The target was the [ribosomal protein bS18]-alanine N-acetyltransferase from Actinomycetes.

Target sequence: MRRDDLPGVLALEHALFGGQAWSEAMLRAELDDTANRWYVLVEDEGGLAAYAGLAVLGDEAHVMTIGTAPGRQRQGIGRALLRALLAEAELREVRQTVLEVRVDNAAAIALYESEGFEQVAIRKRYYQPEDVDAAVMIRA

Starting nanobody (VHH), numbered sequentially along the chain: QVQLVESGGGLVQPGGRLRLSCAASGFTSDHYYAQWYRQSPGTERELVAAIIVKGDRTDYGDSVKGRFTISRDNAKTTVYLEMNSLKPEDTATYYCSAVSSNRLYWGRGTQVTVSS

Structure prediction before any mutation:
């Protein structure tokens, strides 16, 4: 993912996350920190299909976002991106990877569990304005 | 342009073997991570195998462990899937995926049909 990808990524971010969508300024800051961030996207003849991002701080990694275009879901793209983030985390020698996910996102939770993530906590009312709890998941 | 092209699919009898190739063109080798997926009609794509360039780490879907082997040729940026003891359940379109320059690419797929 590069700065000239931002218009398409921002459009998809808004379509997927609505009021929880990241701002352009937030995404630009993530892309500018190449030492501690790794952002990747999927694009084909149909356009932008998906994107994902990882933060690495010390020996811990965070899955910052994974977004798949609505018409492109169930094609294994989300798993392929997640596994790419986990491979990058392994190359950076992290001890564990952490993420937050909406408790009502059963499909994403199932994907994360299948890749070795386990829920370790709940953060109450984490997602605003919908007032949705987050599951905190860790993979060691 | 950056492309992944799968080849080596075909029709084979149960118990047979095939070797799939995924040729990468226009790729850099700095963050190479490759995967094989497969999909039958009406199903989701499922992971078959994955390989991380550094450390020679491999991973397999449960249904193919012990029968399939993922490997690569670093000099040619080609990824292989050796498929042994093929079963009718292995019938699918096989797709490769790889990461280069912060982009994940998919191939167009190659058909494998296991039937008597």
């Amino acid at each position: 993912m590069r700065r000239d990808d931002l218009p398409g990524v921002l459009a998809l971010e808004h379509a997927l996350f609505g009021g929880q969508a990241w701002s352009e300024a937030m995404l630009r800051a993530e892309l500018d920190d190449t030492a501690n961030r790794w952002y990747v996207l999927v694009e084909d003849e149909g356009g932008l299909a998906a994107y994902a991002g990882l933060a690495v701080l010390g020996d811990e990694a965070h899955v910052m976002t994974i977004g798949t275009a609505p018409g492109r879901q169930r094609q294994g793209i989300g798993r392929a991106l997640l596994r790419a983030l986990l491979a990058e985390a392994e190359l950076r020698e992290v001890r564990q990877t952490v993420l937050e996910v909406r408790v009502d996102n059963a499909a994403a939770i199932a994907l994360y569990e299948s890749e070795g993530f386990e829920q370790v906590a709940i953060r109450k009312r984490y997602y605003q304005p919908e007032d949705v709890d987050a599951a905190v998941m860790i993979r060691a | 342009q950056v492309q992944l092209v799968e080849s080596g699919g075909g029709l084979v009898q149960p118990g047979g073997r095939l070797r799939l190739s995924c040729a990468a063109s226009g790729f850099t080798s700095d963050h190479y991570y490759a995967q094989w997926y497969r999909q039958s009609p009406g199903t989701e794509r499922e992971l078959v195998a994955a390989i991380i360039v550094k450390g020679d780490r491999t991973d397999y879907g449960d249904s193919v462990k012990g029968r399939f082997t993922i490997s690569r040729d670093n000099a040619k940026t080609t990824v292989y899937l050796e498929m042994n003891s093929l079963k009718p359940e292995d019938t699918a379109t096989y797709y490769c995926s790889a990461v280069s320059s912060n982009r994940l690419y998919w191939g167009r797929g190659t058909q494998v049909t296991v039937s008597s």

All structures were predicted, and every statement about binding rests on computed assessments of their interfaces rather than on measurement.

## Design 1: Y33S+A50I+N102M

In the starting nanobody, the first parent, Tyr33 in CDR1 hydrogen-bonded to the target's Arg83 and lay against Arg83, Ala84 and Ala87. Ala50 in CDR2 grazed Arg83. Asn102 in CDR3 formed backbone hydrogen bonds with the target's Met1, Tyr39 and Leu41 and rested on Trp38. With all three replaced, the design ranked far lower. No reliable binding mode emerged, and the loss could not be assigned to one substitution.

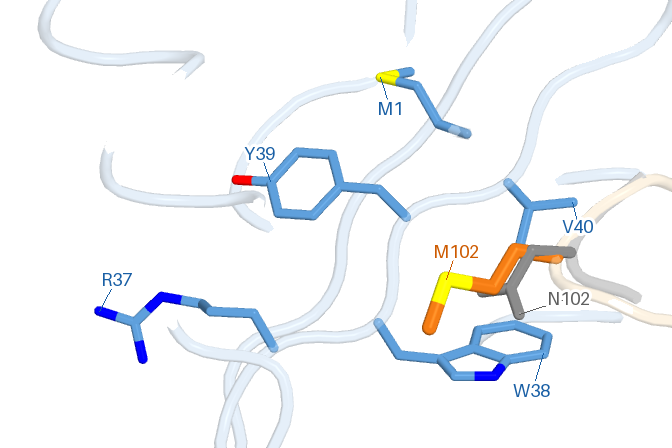
N102M near the target's Met1, Trp38 and Tyr39, with the old side chain gray, the new one orange and target residues blue. Each close-up shows one of several predicted models, with close polar atoms joined by dashes; the discussion ignores those that don't recur across predictions.

## Design 2: S97D

Ser97, at the base of CDR3, had no stable contact with the target. Aspartate here made the nanobody less likely to bind, by the model. Asp97 only brushed the target's Ala80, while framework residues Glu44 and Arg45 lost their hold on the target's Arg74 and Gln75. An unpartnered charge beside a nonpolar surface may have shifted the binder.

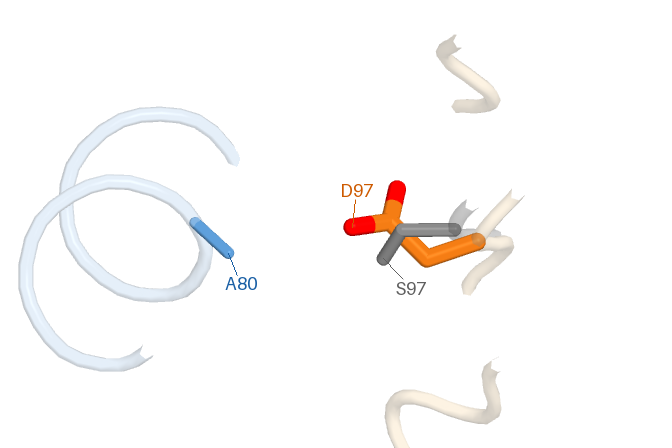
S97D beside the target's Ala80.

## Design 3: I52R+R57K+N102Q

In CDR2, Ile52 sat against the target's Ala87 and Leu91, and Arg57 formed a salt bridge with Glu90; Asn102 held the strand around Tyr39. The design ranked about level with the parent, which was retained. Gln102 preserved the asparagine's hydrogen bonds and Trp38 contact. Lys57 let go of the target, but Arg52 reached Glu90, perhaps compensating, although it also approached the like-charged Arg139 of the target.

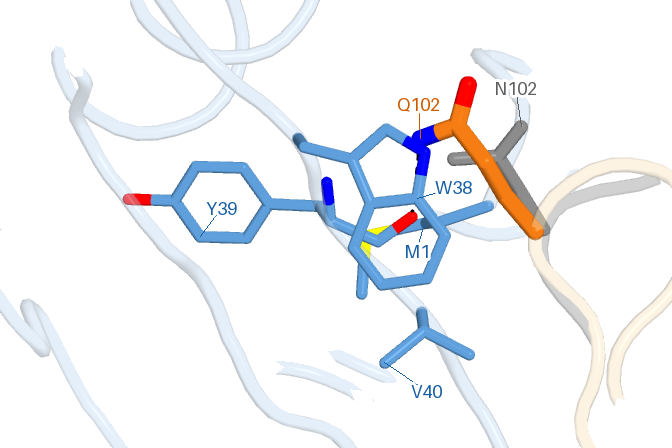
N102Q with the target's Met1, Trp38, Tyr39 and Val40.

## Design 4: R57Y+N102D+L104I

Besides Arg57 and Asn102, the partners of the target's Glu90 and Tyr39, this design altered Leu104 in CDR3. That leucine paired its backbone with the target's Leu41 and nestled among Val42, Ala80 and Leu81. Binding became far less likely, by the model, and the complex could not be placed with confidence. Branching next to the backbone may have suited position 104 poorly, but the substitutions were not separated.

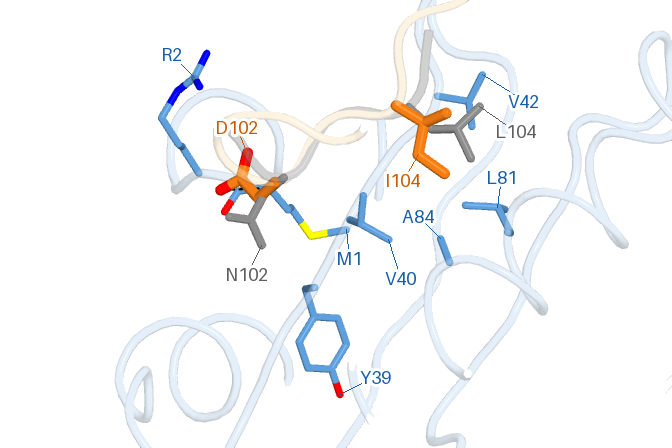
L104I and N102D near the target's Met1, Arg2, Val42 and Leu81.

## Design 5: I52L+N102L+L104D

Ile52 and Leu104 both covered nonpolar target surfaces, around Leu91 and Val42 respectively, while Asn102 hydrogen-bonded to the backbone of Tyr39. The combination fell far below the parent in rank and gave no dependable structure. Burying aspartate among the target's Val42, Ala80 and Leu81 would be costly, a plausible though unisolated cause.

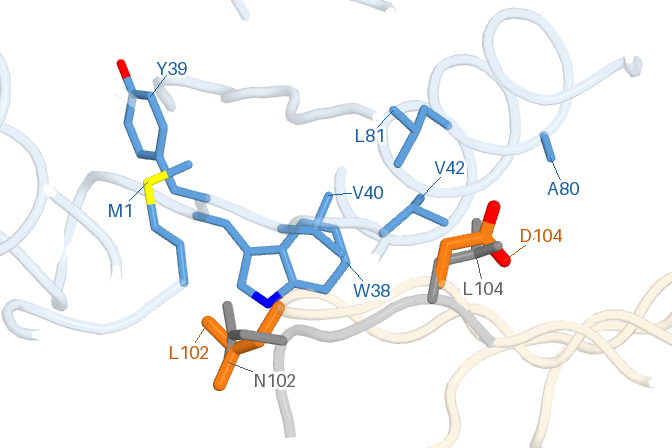
L104D and N102L laid onto the parent's pose, near the target's Trp38, Val42, Ala80 and Leu81.

## Design 6: Q35M

Gln35 in CDR1 lay against the target's Ala80 and hydrogen-bonded to its backbone. The methionine variant ranked far lower. Met35 touched Arg83 instead, the binder's Trp106 slipped off the target's Ile77, and Arg57 came close to the target's Arg139. Methionine has similar reach but cannot donate a hydrogen bond, which suggested that the amide helped position the nanobody on this helix.

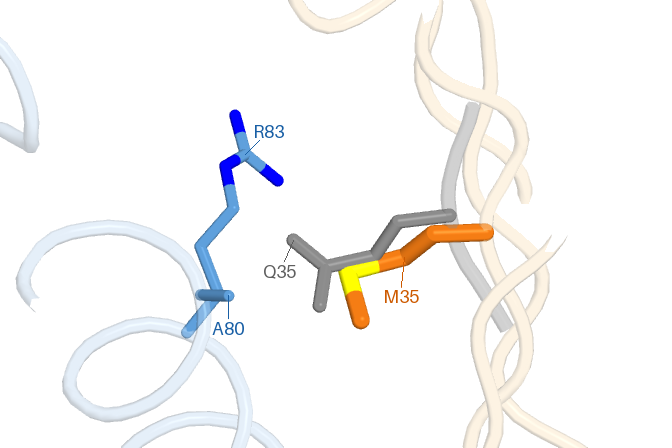
Q35M beside the target's Ala80 and Arg83.

## Design 7: Y33F+R57Y+S97R

Tyr33 engaged the target's Arg83 through both ring and hydroxyl, Arg57 paired with Glu90, and Ser97 had no lasting partner. By the model, this design was far less likely to bind. Its orientation was uncertain, leaving no contacts to interpret. A large cation at position 97 might have crowded a helix already bearing Arg79 and Arg83, though the other substitutions could have contributed.

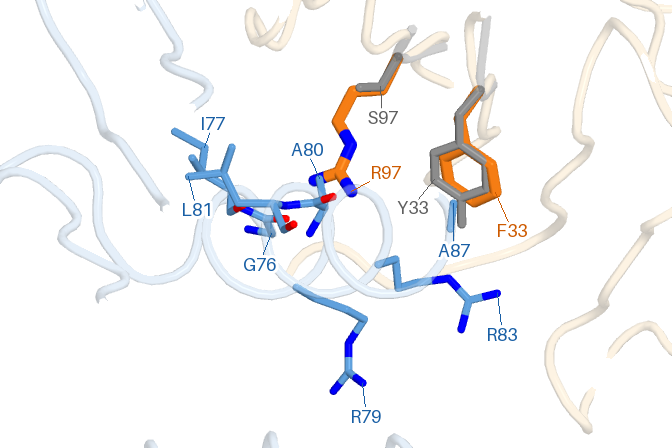
Y33F and S97R laid onto the parent's pose, near the target's Arg79, Ala80, Arg83 and Ala87.

## Design 8: G55I

Gly55 in CDR2 made no persistent contact with the target. With isoleucine in its place, the design ranked higher and became the parent. Ile55 settled against the target's Glu90 and Leu91, probably extending the hydrophobic patch that Ile52 already formed over the end of the helix.

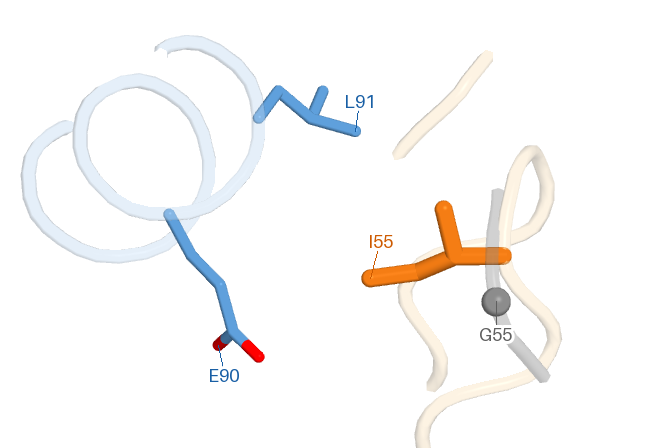
G55I beside the target's Glu90 and Leu91.

## Design 9: R57E+S101N+N102D

Arg57 supplied the salt bridge to the target's Glu90, Ser101 in CDR3 had no regular contact, and Asn102 touched Trp38 and bonded to the nearby backbone. The ranking was essentially unchanged, and the parent stayed. Glu57 faced the like charge of Glu90, from which Ile55 withdrew. Asp102 kept the main-chain pairing and gained a salt bridge with the target's Arg2, which Asn101 also skimmed. Electrostatic gain and loss may have cancelled.

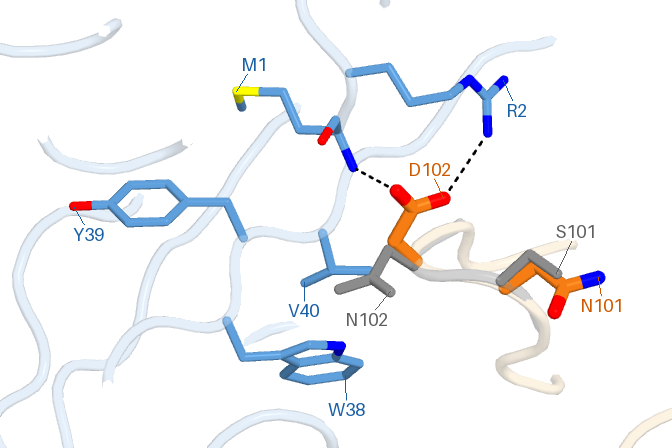
N102D and S101N near the target's Met1, Arg2 and Trp38.

## Design 10: N102W

Here Asn102 alone, with its contacts to the target's Met1, Trp38, Tyr39 and Leu41, was replaced. Tryptophan left the nanobody less likely to bind, by the model. The main-chain pairing survived and the binder's Ser101 gained a hydrogen bond to Trp38, but the indole lay on Met1 and Arg2, and the Tyr39 bond disappeared. Unlike Asp102, it presumably offered no polar interaction strong enough to compensate.

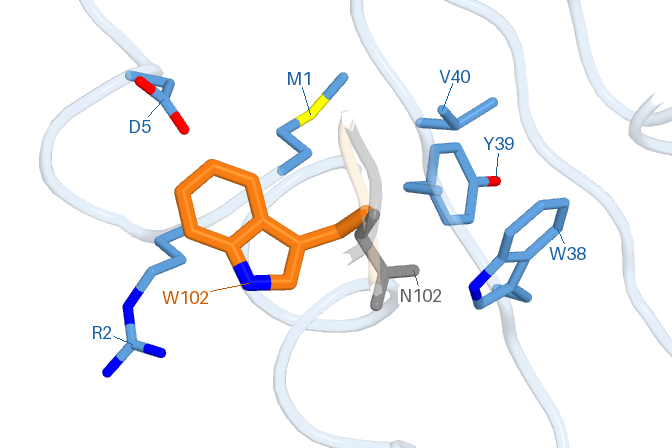
N102W among the target's Met1, Arg2, Trp38 and Tyr39.

## Design 11: L104V

Leu104 bridged the target's strand, at Val42, and its helix, at Ala80 and Leu81. Shortening it to valine sent the design far down the ranking. Val104 retained the Leu41 backbone bond and the Val42 contact but no longer reached the helix, and Gln35 lost its packing against Ala80. The pocket apparently required leucine's length and shape, consistent with the poor showing of designs containing Ile104 or Asp104.

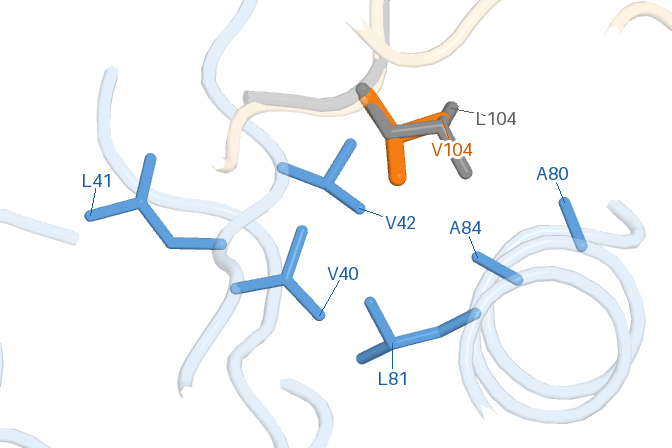
L104V among the target's Leu41, Val42, Ala80 and Leu81.

## Design 12: I55Y

Ile55 rested on the target's Glu90 and Leu91. Exchanging it for tyrosine lowered the rank. Tyr55 touched only Leu91, and its flat ring may have fitted the end of the helix less closely than a compact aliphatic group.

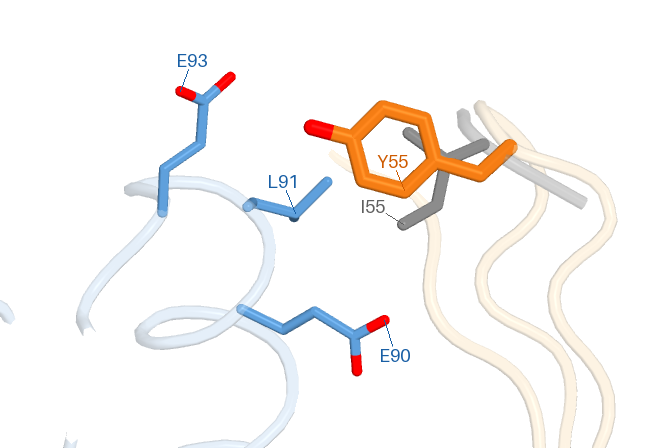
I55Y near the target's Glu90, Leu91 and Glu93.

## Design 13: H31D+A34V+S100Y

His31 and Ala34 in CDR1 and Ser100 in CDR3 all lacked stable target contacts. The resulting design was more likely to bind, by the model, and all three substitutions were carried into the new parent. Asp31 just reached the target's Leu91, while Val34 and Tyr100 made no steady contact. Gln35 gained packing against the target's Arg83, whereas Ile55 lost Glu90 and Arg103 lost Leu41. These contacts did not explain the gain, which might have reflected better-supported loop conformations.

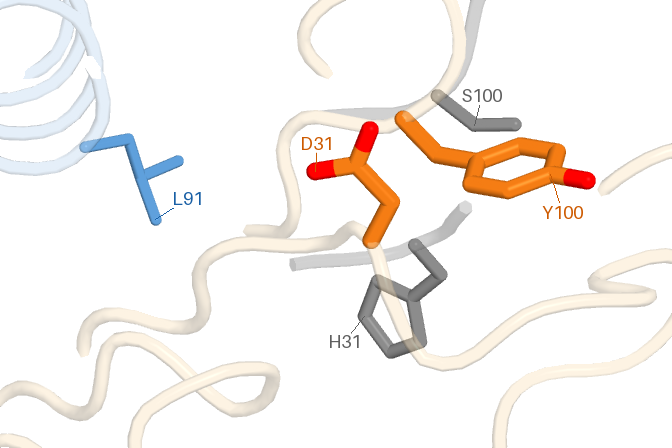
H31D and S100Y, shown with the target's Leu91.

## Design 14: Q35V

In this parent, Gln35 hydrogen-bonded to the backbone of the target's Ala80 and touched both Ala80 and Arg83. The valine design ranked lower. Val35 made no stable contact, and the framework lost Glu44's salt bridge to the target's Arg74 and Arg45's contact with Gln75, although Arg103 regained Leu41. Short and long nonpolar replacements had now both fared worse, pointing to the amide's hydrogen bond as the likely requirement.

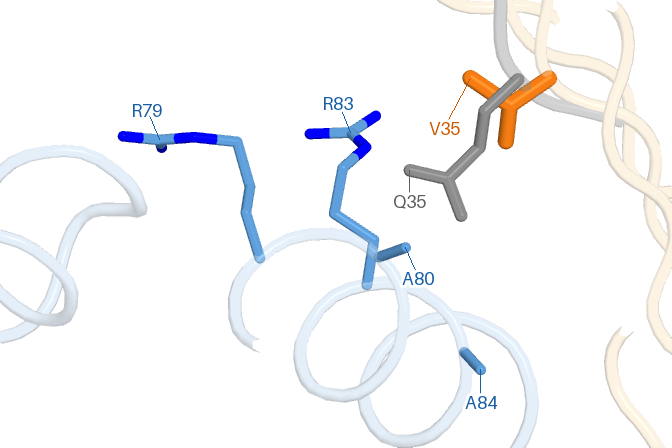
Q35V near the target's Arg79, Ala80, Arg83 and Ala84.

## Design 15: A50P+D59E+V99N

Ala50 lightly touched the target's Arg83, Asp59 in CDR2 formed a salt bridge with that arginine, and Val99 in CDR3 leaned on Trp38. The model rated binding far less likely and found no convincing arrangement of the chains. Proline could have distorted the binder's strand, glutamate could have misplaced the charge, or asparagine could have weakened a hydrophobic contact; these possibilities remained unresolved.

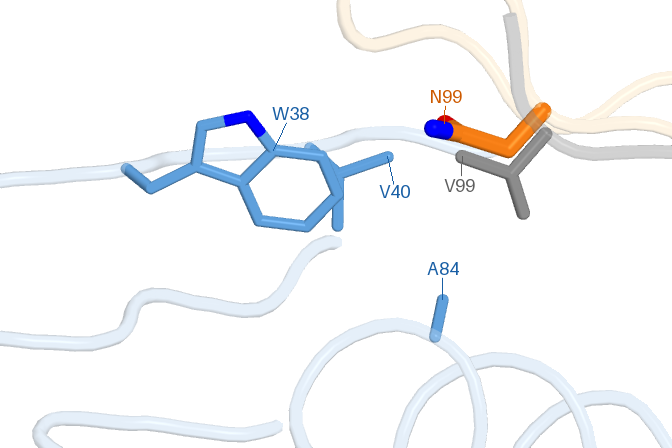
V99N near the target's Trp38, Val40 and Ala84.

## Design 16: I52S

Ile52 now spanned the target's Ala87, Glu90 and Leu91. Serine at this position produced a far lower rank. Ser52 lost touch with the target, and Ile55's renewed contact with Glu90 did not make up for it. Since arginine had been tolerated here alongside other substitutions, the likely need was a side chain large enough to reach the helix.

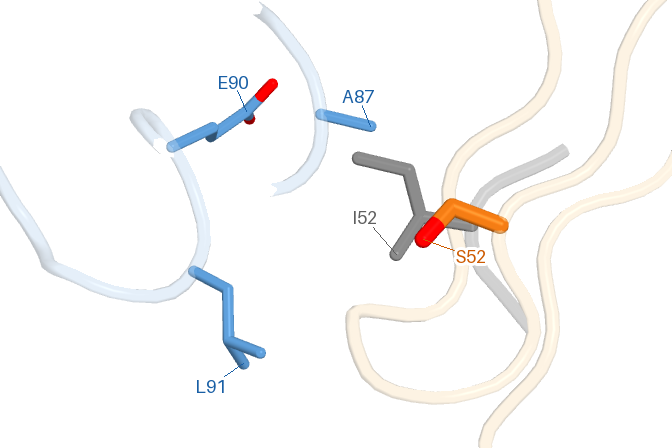
I52S opposite the target's Ala87, Glu90 and Leu91.

## Design 17: Y33F

Tyr33 covered the target's Arg83, Ala84 and Ala87 and hydrogen-bonded to Arg83. The phenylalanine design was about as likely to bind as the parent, by the model, and was not adopted. Phe33 kept the ring contacts without the hydrogen bond, and Arg103 again touched the target's Leu41. The hydroxyl thus seemed dispensable, making Y33F an unlikely sole cause of the drop in design 7.

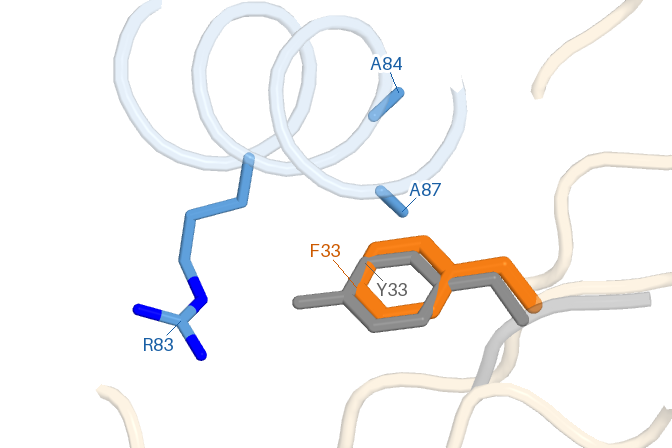
Y33F against the target's Arg83, Ala84 and Ala87.

## Design 18: D31I+Q35I+I52Y

Asp31 grazed the target's Leu91, Gln35 bonded to the backbone of Ala80, and Ile52 covered Ala87, Glu90 and Leu91. This design ranked far lower, with no trustworthy predicted complex. Removing the Gln35 amide probably contributed, given the earlier single substitutions, but its share could not be determined.

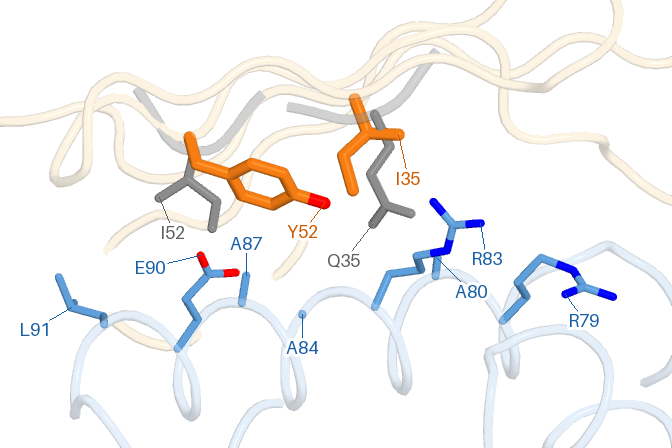
I52Y and Q35I along the target's Ala80, Arg83, Ala87, Glu90 and Leu91.

## What the predictions favored

The best was design 13, carrying H31D+A34V+G55I+S100Y. It ranked far higher than the starting nanobody and had a confidently predicted interface.

Final sequence: QVQLVESGGGLVQPGGRLRLSCAASGFTSDDYYVQWYRQSPGTERELVAAIIVKIDRTDYGDSVKGRFTISRDNAKTTVYLEMNSLKPEDTATYYCSAVYSNRLYWGRGTQVTVSS

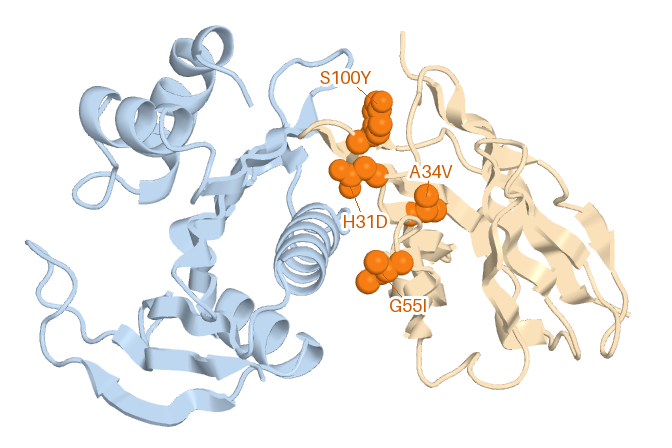
The whole final complex, with the target pale blue, the binder pale orange and side chains differing from the start as orange spheres.

The predictions favored a binder that gripped both the target's helix from Ile77 to Leu91 and the neighboring strand from Trp38 to Glu43. The clearest requirements were leucine at binder position 104, filling the pocket between them, glutamine at 35, bonding to the Ala80 backbone, and a substantial side chain such as isoleucine at 52. Isoleucine at 55, covering the target's Leu91, was preferred to glycine or tyrosine. Either tyrosine or phenylalanine served at 33, while position 102 accommodated polar residues that preserved main-chain pairing. Asp31, Val34 and Tyr100 were favored only as a group.

Salt bridges surrounded this core, joining the binder's Glu44 to Arg74, Asp59 to Arg83, Arg57 to Glu90, and Arg103 to Asp5 and Glu43. None was tested alone, and the Arg57 bridge appeared replaceable. The changes to avoid, by the model, were shortening the side chain at 52 or 104, making 35 nonpolar, and placing aspartate at 97 or tryptophan at 102.